User: The target is an HTH domain-containing protein from an unclassified Microbacterium, and the binder is a 74-residue minibinder. Where do they meet?

Target: MSSTSFDVSRELARLLEEGAITMRALEAMTGIDHVRLRKVLVVAPAAVGMDSSPAVLTGHEAARLSALVAQLTEASGIGDDDRLRATLESLTGALHLTPGNIARLTGLSTDVVQTVLAGDRPLSSDEKYVVAIRCSYLVNAANLARPR

Starting binder: SKEFIEQVLEIAKKLFGSEDEEFSVDEDDPEDVAAFSIIVALLKDAIEVGGSPESMSIQNKILVKKGLKRLAKQ

Co-folded model of the target and the binder:
Amino acid sequence: MSSTSFDVSRELARLLEEGAITMRALEAMTGIDHVRLRKVLVVAPAAVGMDSSPAVLTGHEAARLSALVAQLTEASGIGDDDRLRATLESLTGALHLTPGNIARLTGLSTDVVQTVLAGDRPLSSDEKYVVAIRCSYLVNAANLARPR
Amino acid sequence: SKEFIEQVLEIAKKLFGSEDEEFSVDEDDPEDVAAFSIIVALLKDAIEVGGSPESMSIQNKILVKKGLKRLAKQ
């Protein structure tokens, strides 16, 4: 017996009830009209994302909605240092950018990039701000270049 | 099933070059189950939208990494 500890319908309803997002924002993010989104709130999807959604959503739409809800509910729990390191690790590991490539593309020093990756000292608030802002361009560029 | 869990974890490990690390899901631990379910959702999105796990966005890769860190029992 498994318990369902991540329920897309429940988490989405909570976000709406808290006022964290609006139905209009969800329509804009997902491309799913509000009539169909409201139906999702009533009919809980399968707990594991391998099942097809009911007739309300296509499999593609269900997968996109589940991924969005995971981001909206879980991303804030990642600490700043961990997020910065994971960001740079994704740029180096998945995209094969060297620390020197990142430094040149962002204007950051190679030392700062290597420090974030090594995790061998805490970053100041100013350092975190600069790394986050300057790497956001590369992250956005990489995401826009991926297949749609 | 155990085969499904193993398949999903193998795919997730490859995204980060973490083939040498061991990960497991304690199906009686709600936090493990939640972390695993999120990884499944994110992989399904990458496969359905991008056509492969490797197309996963950087933001979703970060969440997968968080989930794998939870599941690392070594």
């Amino acid at each position: 017996m498994s318990s369902t500890s991540f329920d897309v319908s429940r988490e989405l309803a909570r976000l709406l009830e808290e006022g964290a997002i609006t139905m209009r924002a969800l329509e804009a993010m997902t491309g799913i009209d509000h009539v169909r989104l409201r139906k999702v709130l009533v009919v809980a999807p399968a707990a594991v994302g391998m099942d097809s959604s009911p007739a309300v959503l296509t499999g593609h739409e269900a997968a996109r909605l589940s991924a969005l809800v995971a981001q909206l509910t879980e991303a804030s729990g990642i600490g700043d240092d961990d997020r910065l390191r994971a960001t740079l690790e994704s740029l180096t590991g998945a995209l094969h950018l060297t620390p020197g490539n990142i430094a040149r593309l962002t204007g950051l020093s190679t030392d700062v990039v290597q420090t974030v990756l090594a995790g061998d000292r805490p970053l100041s608030s100013d350092e975190k701000y600069v790394v986050a802002i300057r790497c956001s361009y590369l992250v956005n560029a990489a995401n826009l270049a991926r297949p749609r | 099933s155990k085969e499904f869990i193993e398949q999903v974890l193998e795919i997730a490990k490859k995204l980060f070059g973490s083939e040498d690390e061991e990960f497991s899901v304690d199906e009686d631990d709600p936090e493990d189950v939640a972390a695993f379910s999120i990884i499944v959702a994110l992989l399904k999105d990458a496969i359905e939208v991008g056509g492969s796990p490797e197309s996963m966005s950087i933001q979703n890769k970060i969440l997968v990494k968080k989930g794998l860190k939870r599941l690392a029992k070594q």

Model: The site is mostly helical. Binder helix 2 lies against target F6, H60, A63, R64 and A67, while helix 3 covers target Q71, A86, S90 and V139. Both reach target E74. Every structure and binding outcome here is a computer prediction rather than a measurement. Each mutant is compared with the parent, the best design so far.

User: Does F4Y loosen the binder's hold on the target?

Model: No, the predicted hold is about the same. Binder F4, in helix 1, has no lasting target contact, and tyrosine only grazes target G49. Elsewhere, contacts with target V48 and D51 appear while backbone hydrogen bonds to target S5 disappear. The change is not kept.

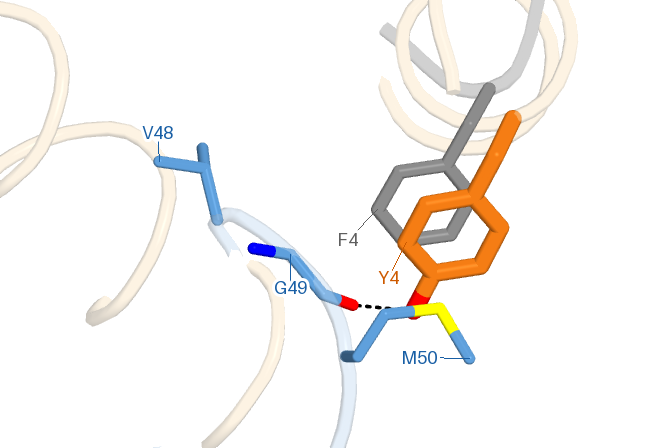
F4Y near target V48, G49 and M50, with the old side chain gray, the new one orange and target residues blue. Throughout, dashed lines are the polar contacts of just the one model drawn; some don't hold up in repeat predictions, and the text doesn't count them.

User: In short, what is the expected effect of A34K?

Model: It is expected to enhance binding. Binder A34, in helix 2, rests against target S5 and makes a backbone hydrogen bond to it. Lysine instead forms a salt bridge with target E74. Binder S37 also gains contact with target F6, though binder P30 loses its bond to target S5. A long, positive side chain reaching an acidic partner plausibly explains the gain. This mutant becomes the parent.

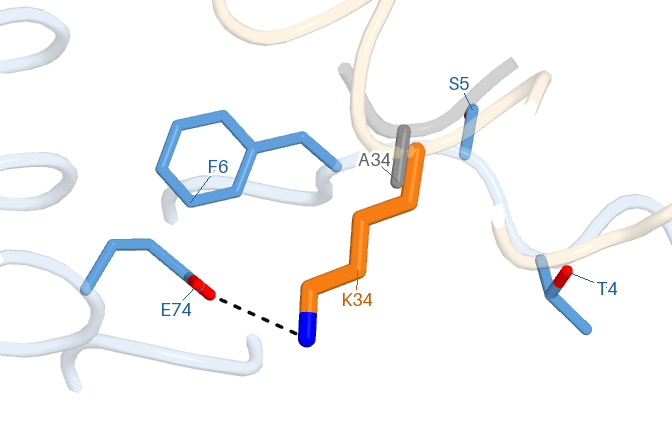
A34K with target T4, S5, F6 and E74.

User: Is Q59D enhancing, neutral or detrimental for affinity?

Model: Neutral, by prediction. Binder Q59, in helix 3, makes a backbone hydrogen bond to target Q71 and another hydrogen bond to target N143. Aspartate preserves both and adds a salt bridge with target R83. The cost of taking a charge out of water may cancel that benefit. The parent stays.

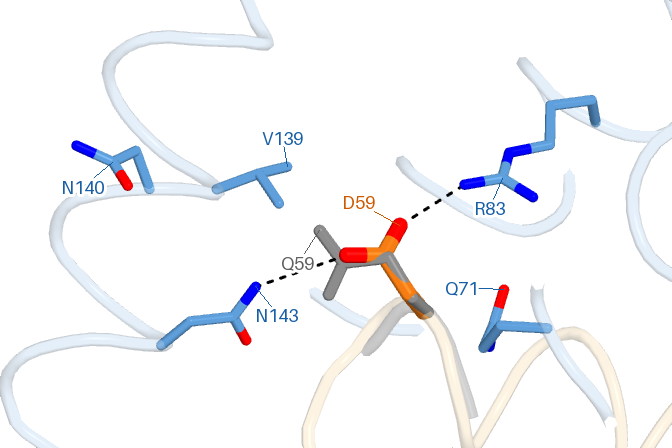
Q59D with target Q71, R83 and N143.

User: Would the binder bind better or worse after L42Y?

Model: Far worse, according to the prediction. Binder L42, in helix 2, sits against target A67. With tyrosine, the binder cannot be placed reliably, so there are no new contacts to interpret. Perhaps the larger ring does not fit where the helices meet. Leucine stays.

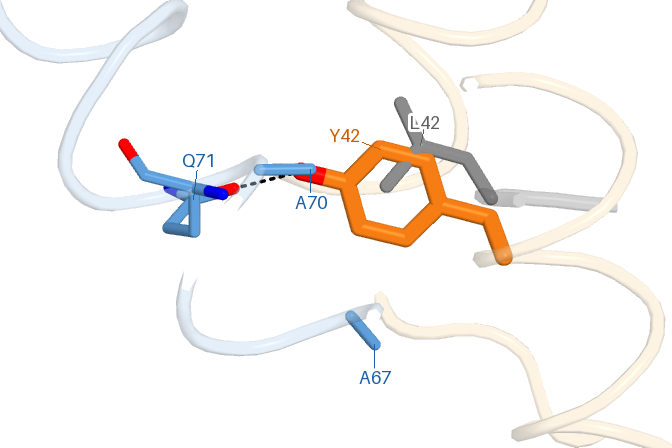
L42Y with target A67, A70 and Q71.

User: Would D45E make the binder better?

Model: Probably, yes: predicted binding improves. Binder D45, in helix 2, lies against target A63 and A67. Glutamate keeps those contacts and forms a salt bridge with target R146, presumably because its extra methylene supplies the reach. Binder E48, S55 and S57 also gain packing against target A63, P147 and R146 respectively, although E48 loses a backbone hydrogen bond to target H60. The parent now carries A34K+D45E.

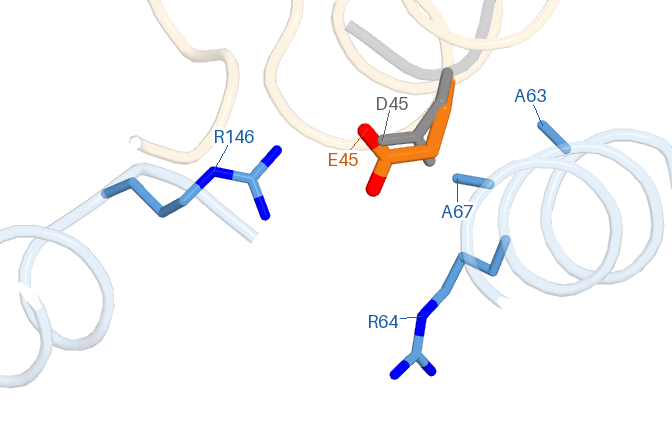
D45E with target A63, R64, A67 and R146.

User: What is the expected outcome of Q59D on this parent?

Model: Probably unchanged binding. Aspartate again retains glutamine's bonds to target Q71 and N143 and pairs with target R83, while binder S55 loses contact with target P147. The added salt bridge brings no clear benefit on either parent, so glutamine remains.

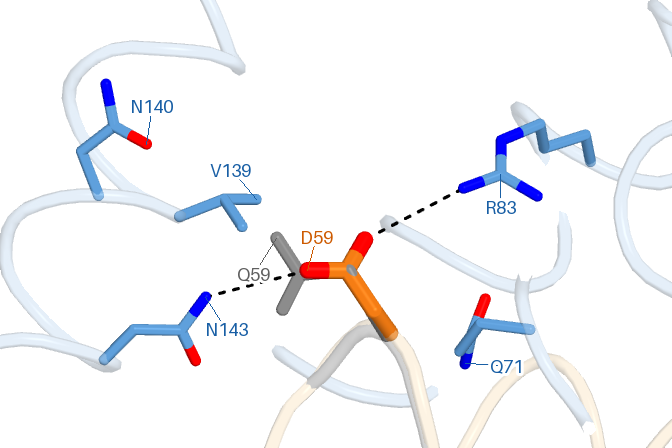
Q59D with target Q71, R83, V139 and N143.

User: Does K65R weaken the hold?

Model: No, the modelled hold is similar. Binder K65, in helix 3, already forms a salt bridge with target E89. Arginine pairs with both target D82 and E89 and touches A86, but also approaches the positive target R85. That repulsion may offset the extra attraction. Lysine is retained.

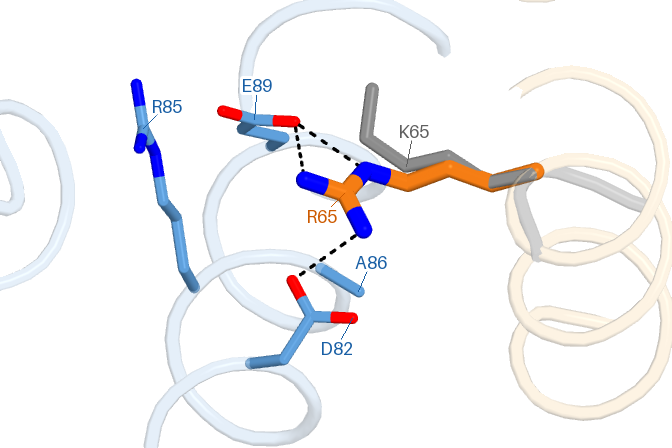
K65R with target D82, R85, A86 and E89.

User: Briefly, what should K44I do to binding?

Model: It is expected to have essentially no effect. Lysine and isoleucine alike only brush target A63 from this helix 2 position, so the hydrophobic side chain seems to have little to cover. Binder V49 and K61 pick up contacts with target R148 and S90 respectively, without evident benefit. The parent stands.

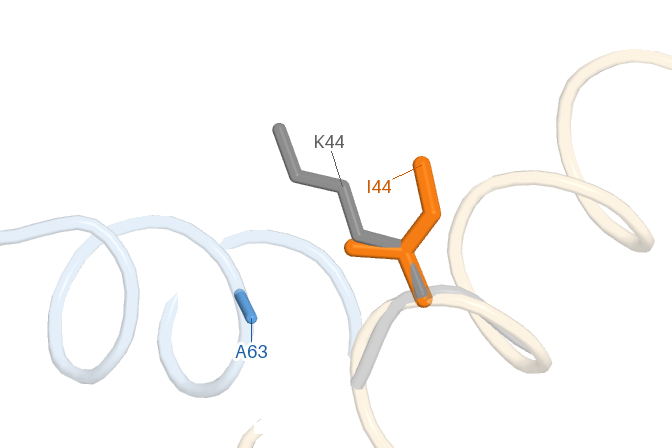
K44I with target A63.

User: How would you classify the effect of V49E on affinity?

Model: As neutral in the prediction. Binder V49, in helix 2, nestles against target H60 and R64. Glutamate keeps both contacts, adding a hydrogen bond to the histidine and a salt bridge with the arginine. Competition from water may leave these bonds worth little. Valine stays.

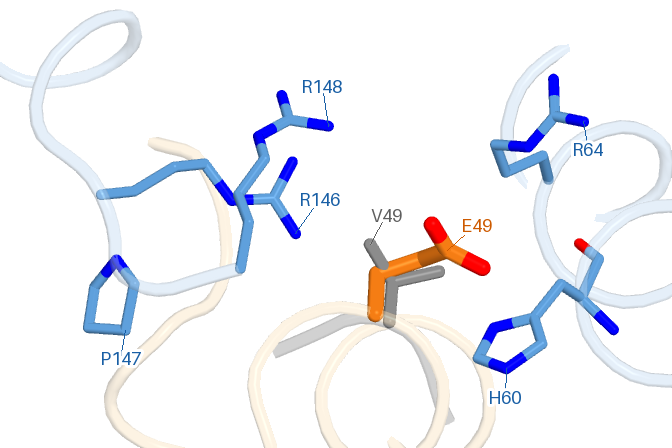
V49E with target H60, R64 and R146.

User: Is binding better or worse with S55T?

Model: Neither, it is predicted to be similar. Binder S55, in the loop between helices 2 and 3, makes a backbone hydrogen bond to target R146 and touches P147. Threonine does the same, so its extra methyl seems to add little. Binder V49 gains contact with target R148, but the change is not carried forward.

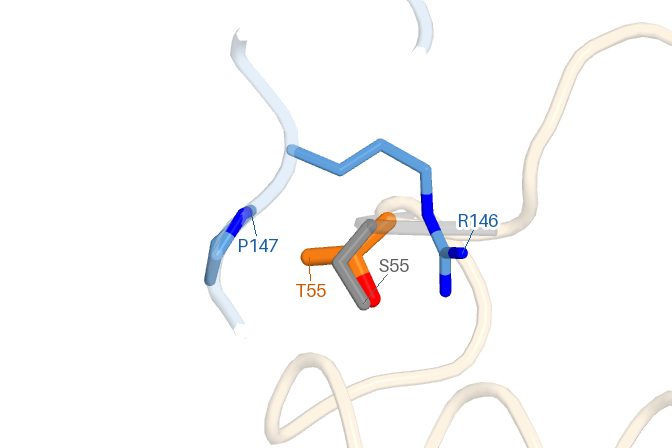
S55T with target R146 and P147.

User: Would I58E improve the binder?

Model: Probably not; predicted binding is worse. Binder I58, in helix 3, fits against target S90, L95 and V139, with a backbone hydrogen bond to N143. Glutamate lies instead by target A86 and the like-charged E89. The binder shifts, gaining contacts through Q59 and I62 but losing the bonds from E45 and S55 to target R146. The largely hydrophobic patch probably accommodates a charge poorly. Isoleucine stays.

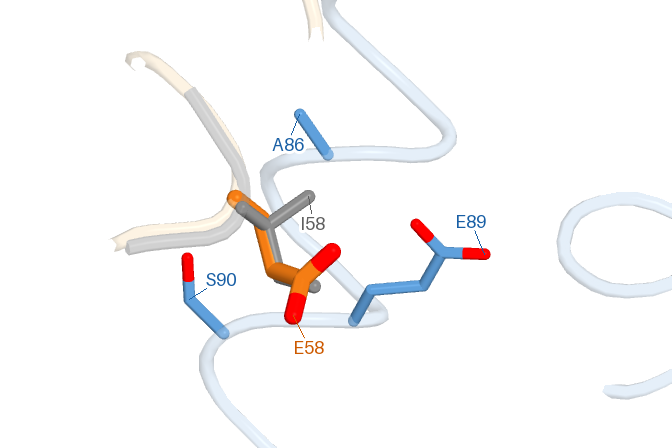
I58E with target A86, E89 and S90, the old binder overlaid on the new pose.

User: What binding outcome is expected for M56R?

Model: Greatly diminished binding is expected. Both methionine and arginine at this loop position only skim target R146, yet the binder moves. Its K34 loses the salt bridge with target E74, and its L42 and E45 leave target A67, while new contacts form through binder A41 and L42. The contacts at position 56 do not explain the loss, though charge repulsion or a disturbed loop might. The change is dropped.

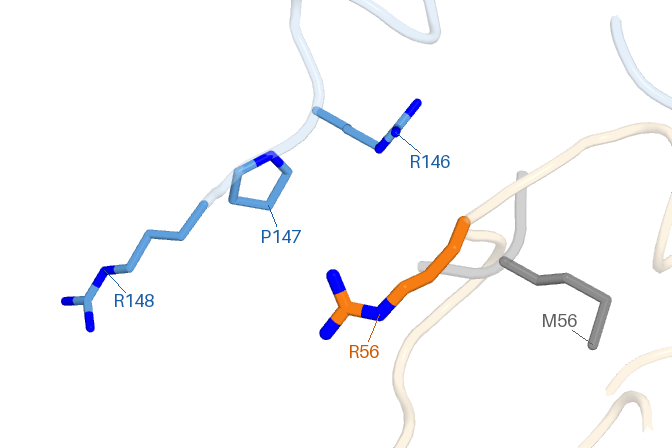
M56R with target R146, P147 and R148.

User: Does A41I reduce the binder's grip?

Model: No, the predicted grip becomes firmer. Binder A41, in helix 2, hardly reaches target S66, whereas isoleucine packs against both target S66 and F6. Binder K34 also gains contact with target F6 as binder S37 loses it. The larger hydrophobic side chain likely fills space that alanine leaves empty. The parent becomes A34K+A41I+D45E.

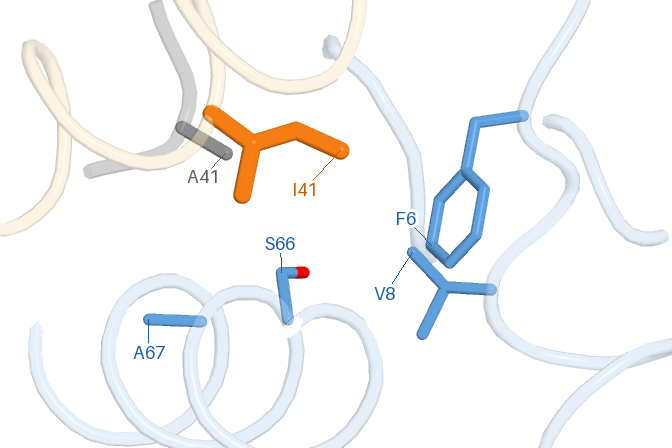
A41I with target F6, V8, S66 and A67.

User: What effect is expected from S55G?

Model: No real effect on binding is expected. Glycine preserves the binder loop's backbone hydrogen bond to target R146. Together with the threonine result, this suggests that the side chain here matters little. Serine is kept.

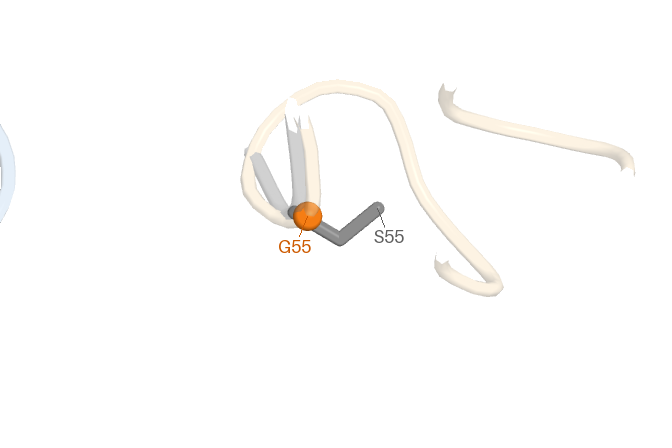
S55G, with no target residue close enough to be drawn.

User: Is K44M enhancing, neutral or detrimental?

Model: Its computed effect is neutral. In this parent, binder K44 has no persistent target contact, and methionine only grazes target A63. Binder K34 loses a backbone hydrogen bond to target S5 at no apparent cost. Like isoleucine, methionine seems to find little to bury here, and the parent stays.

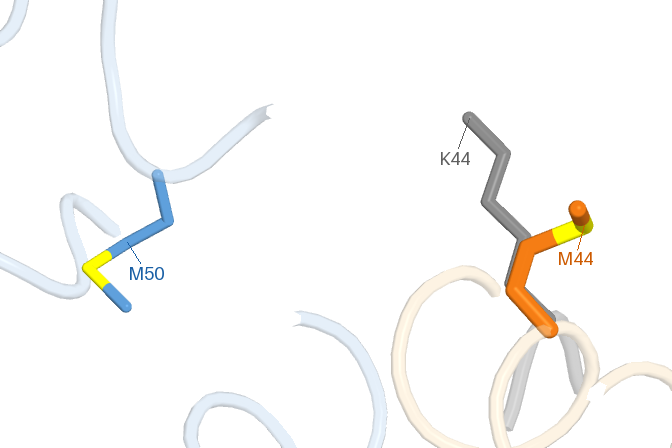
K44M with target M50.

User: Would binding be better or worse after K69H?

Model: Neither, the prediction is about level. Binder K69, in helix 3, forms a salt bridge with target D82, while histidine makes no lasting contact. Binder S37 gains a hydrogen bond to target S5. Either that compensates or the bridge contributes little. Lysine remains.

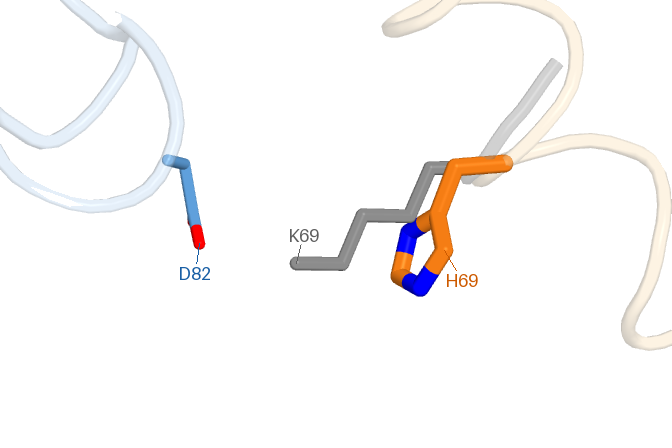
K69H with target D82.

User: Would E45W make a better binder?

Model: Probably not; it looks far worse in the prediction. Tryptophan lies against target A63, R64 and A67 but cannot form glutamate's salt bridge with R146. Binder E48 also loses its contacts with target G59 and H60. Aspartate lacks that bridge too, so the size of the loss may also reflect the bulky ring disturbing this stretch of helix 2. Glutamate stays.

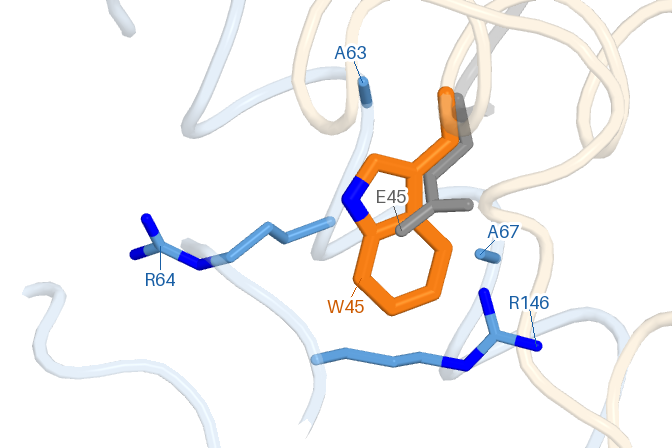
E45W with target A63, R64, A67 and R146.

User: What is the expected outcome of N60H?

Model: Binding is expected to stay about the same. Binder N60, in helix 3, hydrogen bonds to target Q71, and histidine rests against it instead. Binder I41 gains contact with target A67, while binder I58 loses contact with target S90. These exchanges appear to balance, and the change is not kept.

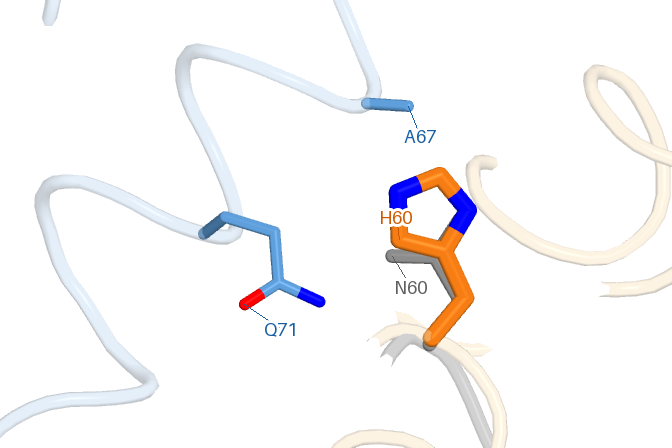
N60H with target A67 and Q71.

User: Which design is best overall?

Model: A34K+A41I+D45E, which is predicted to bind far better than the start and has a confidently modelled interface.

Final binder: SKEFIEQVLEIAKKLFGSEDEEFSVDEDDPEDVKAFSIIVILLKEAIEVGGSPESMSIQNKILVKKGLKRLAKQ

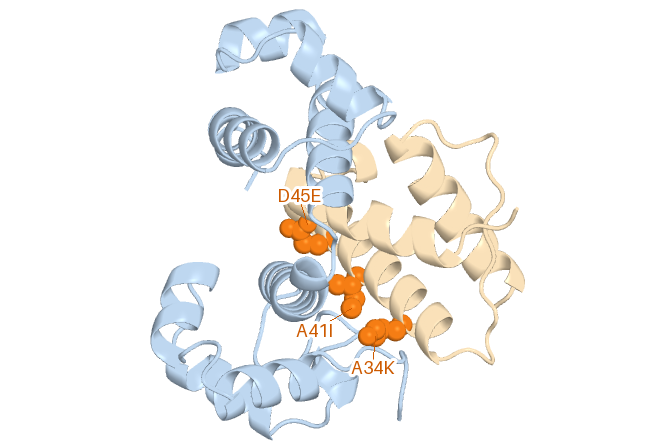
The whole final complex, with the target pale blue, the binder pale orange and the side chains of A34K+A41I+D45E as orange spheres.

User: What does this target want from a binder?

Model: The predictions favor a snug helix 2 with aliphatic packing between two charge pairs. On the binder, that means lysine at 34 for target E74, isoleucine at 41 for target F6 and S66, leucine at 42 for target A67, and glutamate at 45, long enough to reach target R146. In helix 3, they favor hydrophobic I58 against target L95 and V139. Binder I38, I62, L63 and K66 also line the interface, though no mutant tests them.

The predictions disfavor tyrosine at binder position 42, tryptophan at 45, glutamate at 58 and arginine at 56, which argues for caution with bulky rings between the helices and with new charges at the hydrophobic patch or in the nearby loop. Binder positions 4, 44, 49, 55, 59, 60, 65 and 69 tolerate the changes tried without clear gain. Several of those add salt bridges, so an extra contact alone does not assure stronger predicted binding.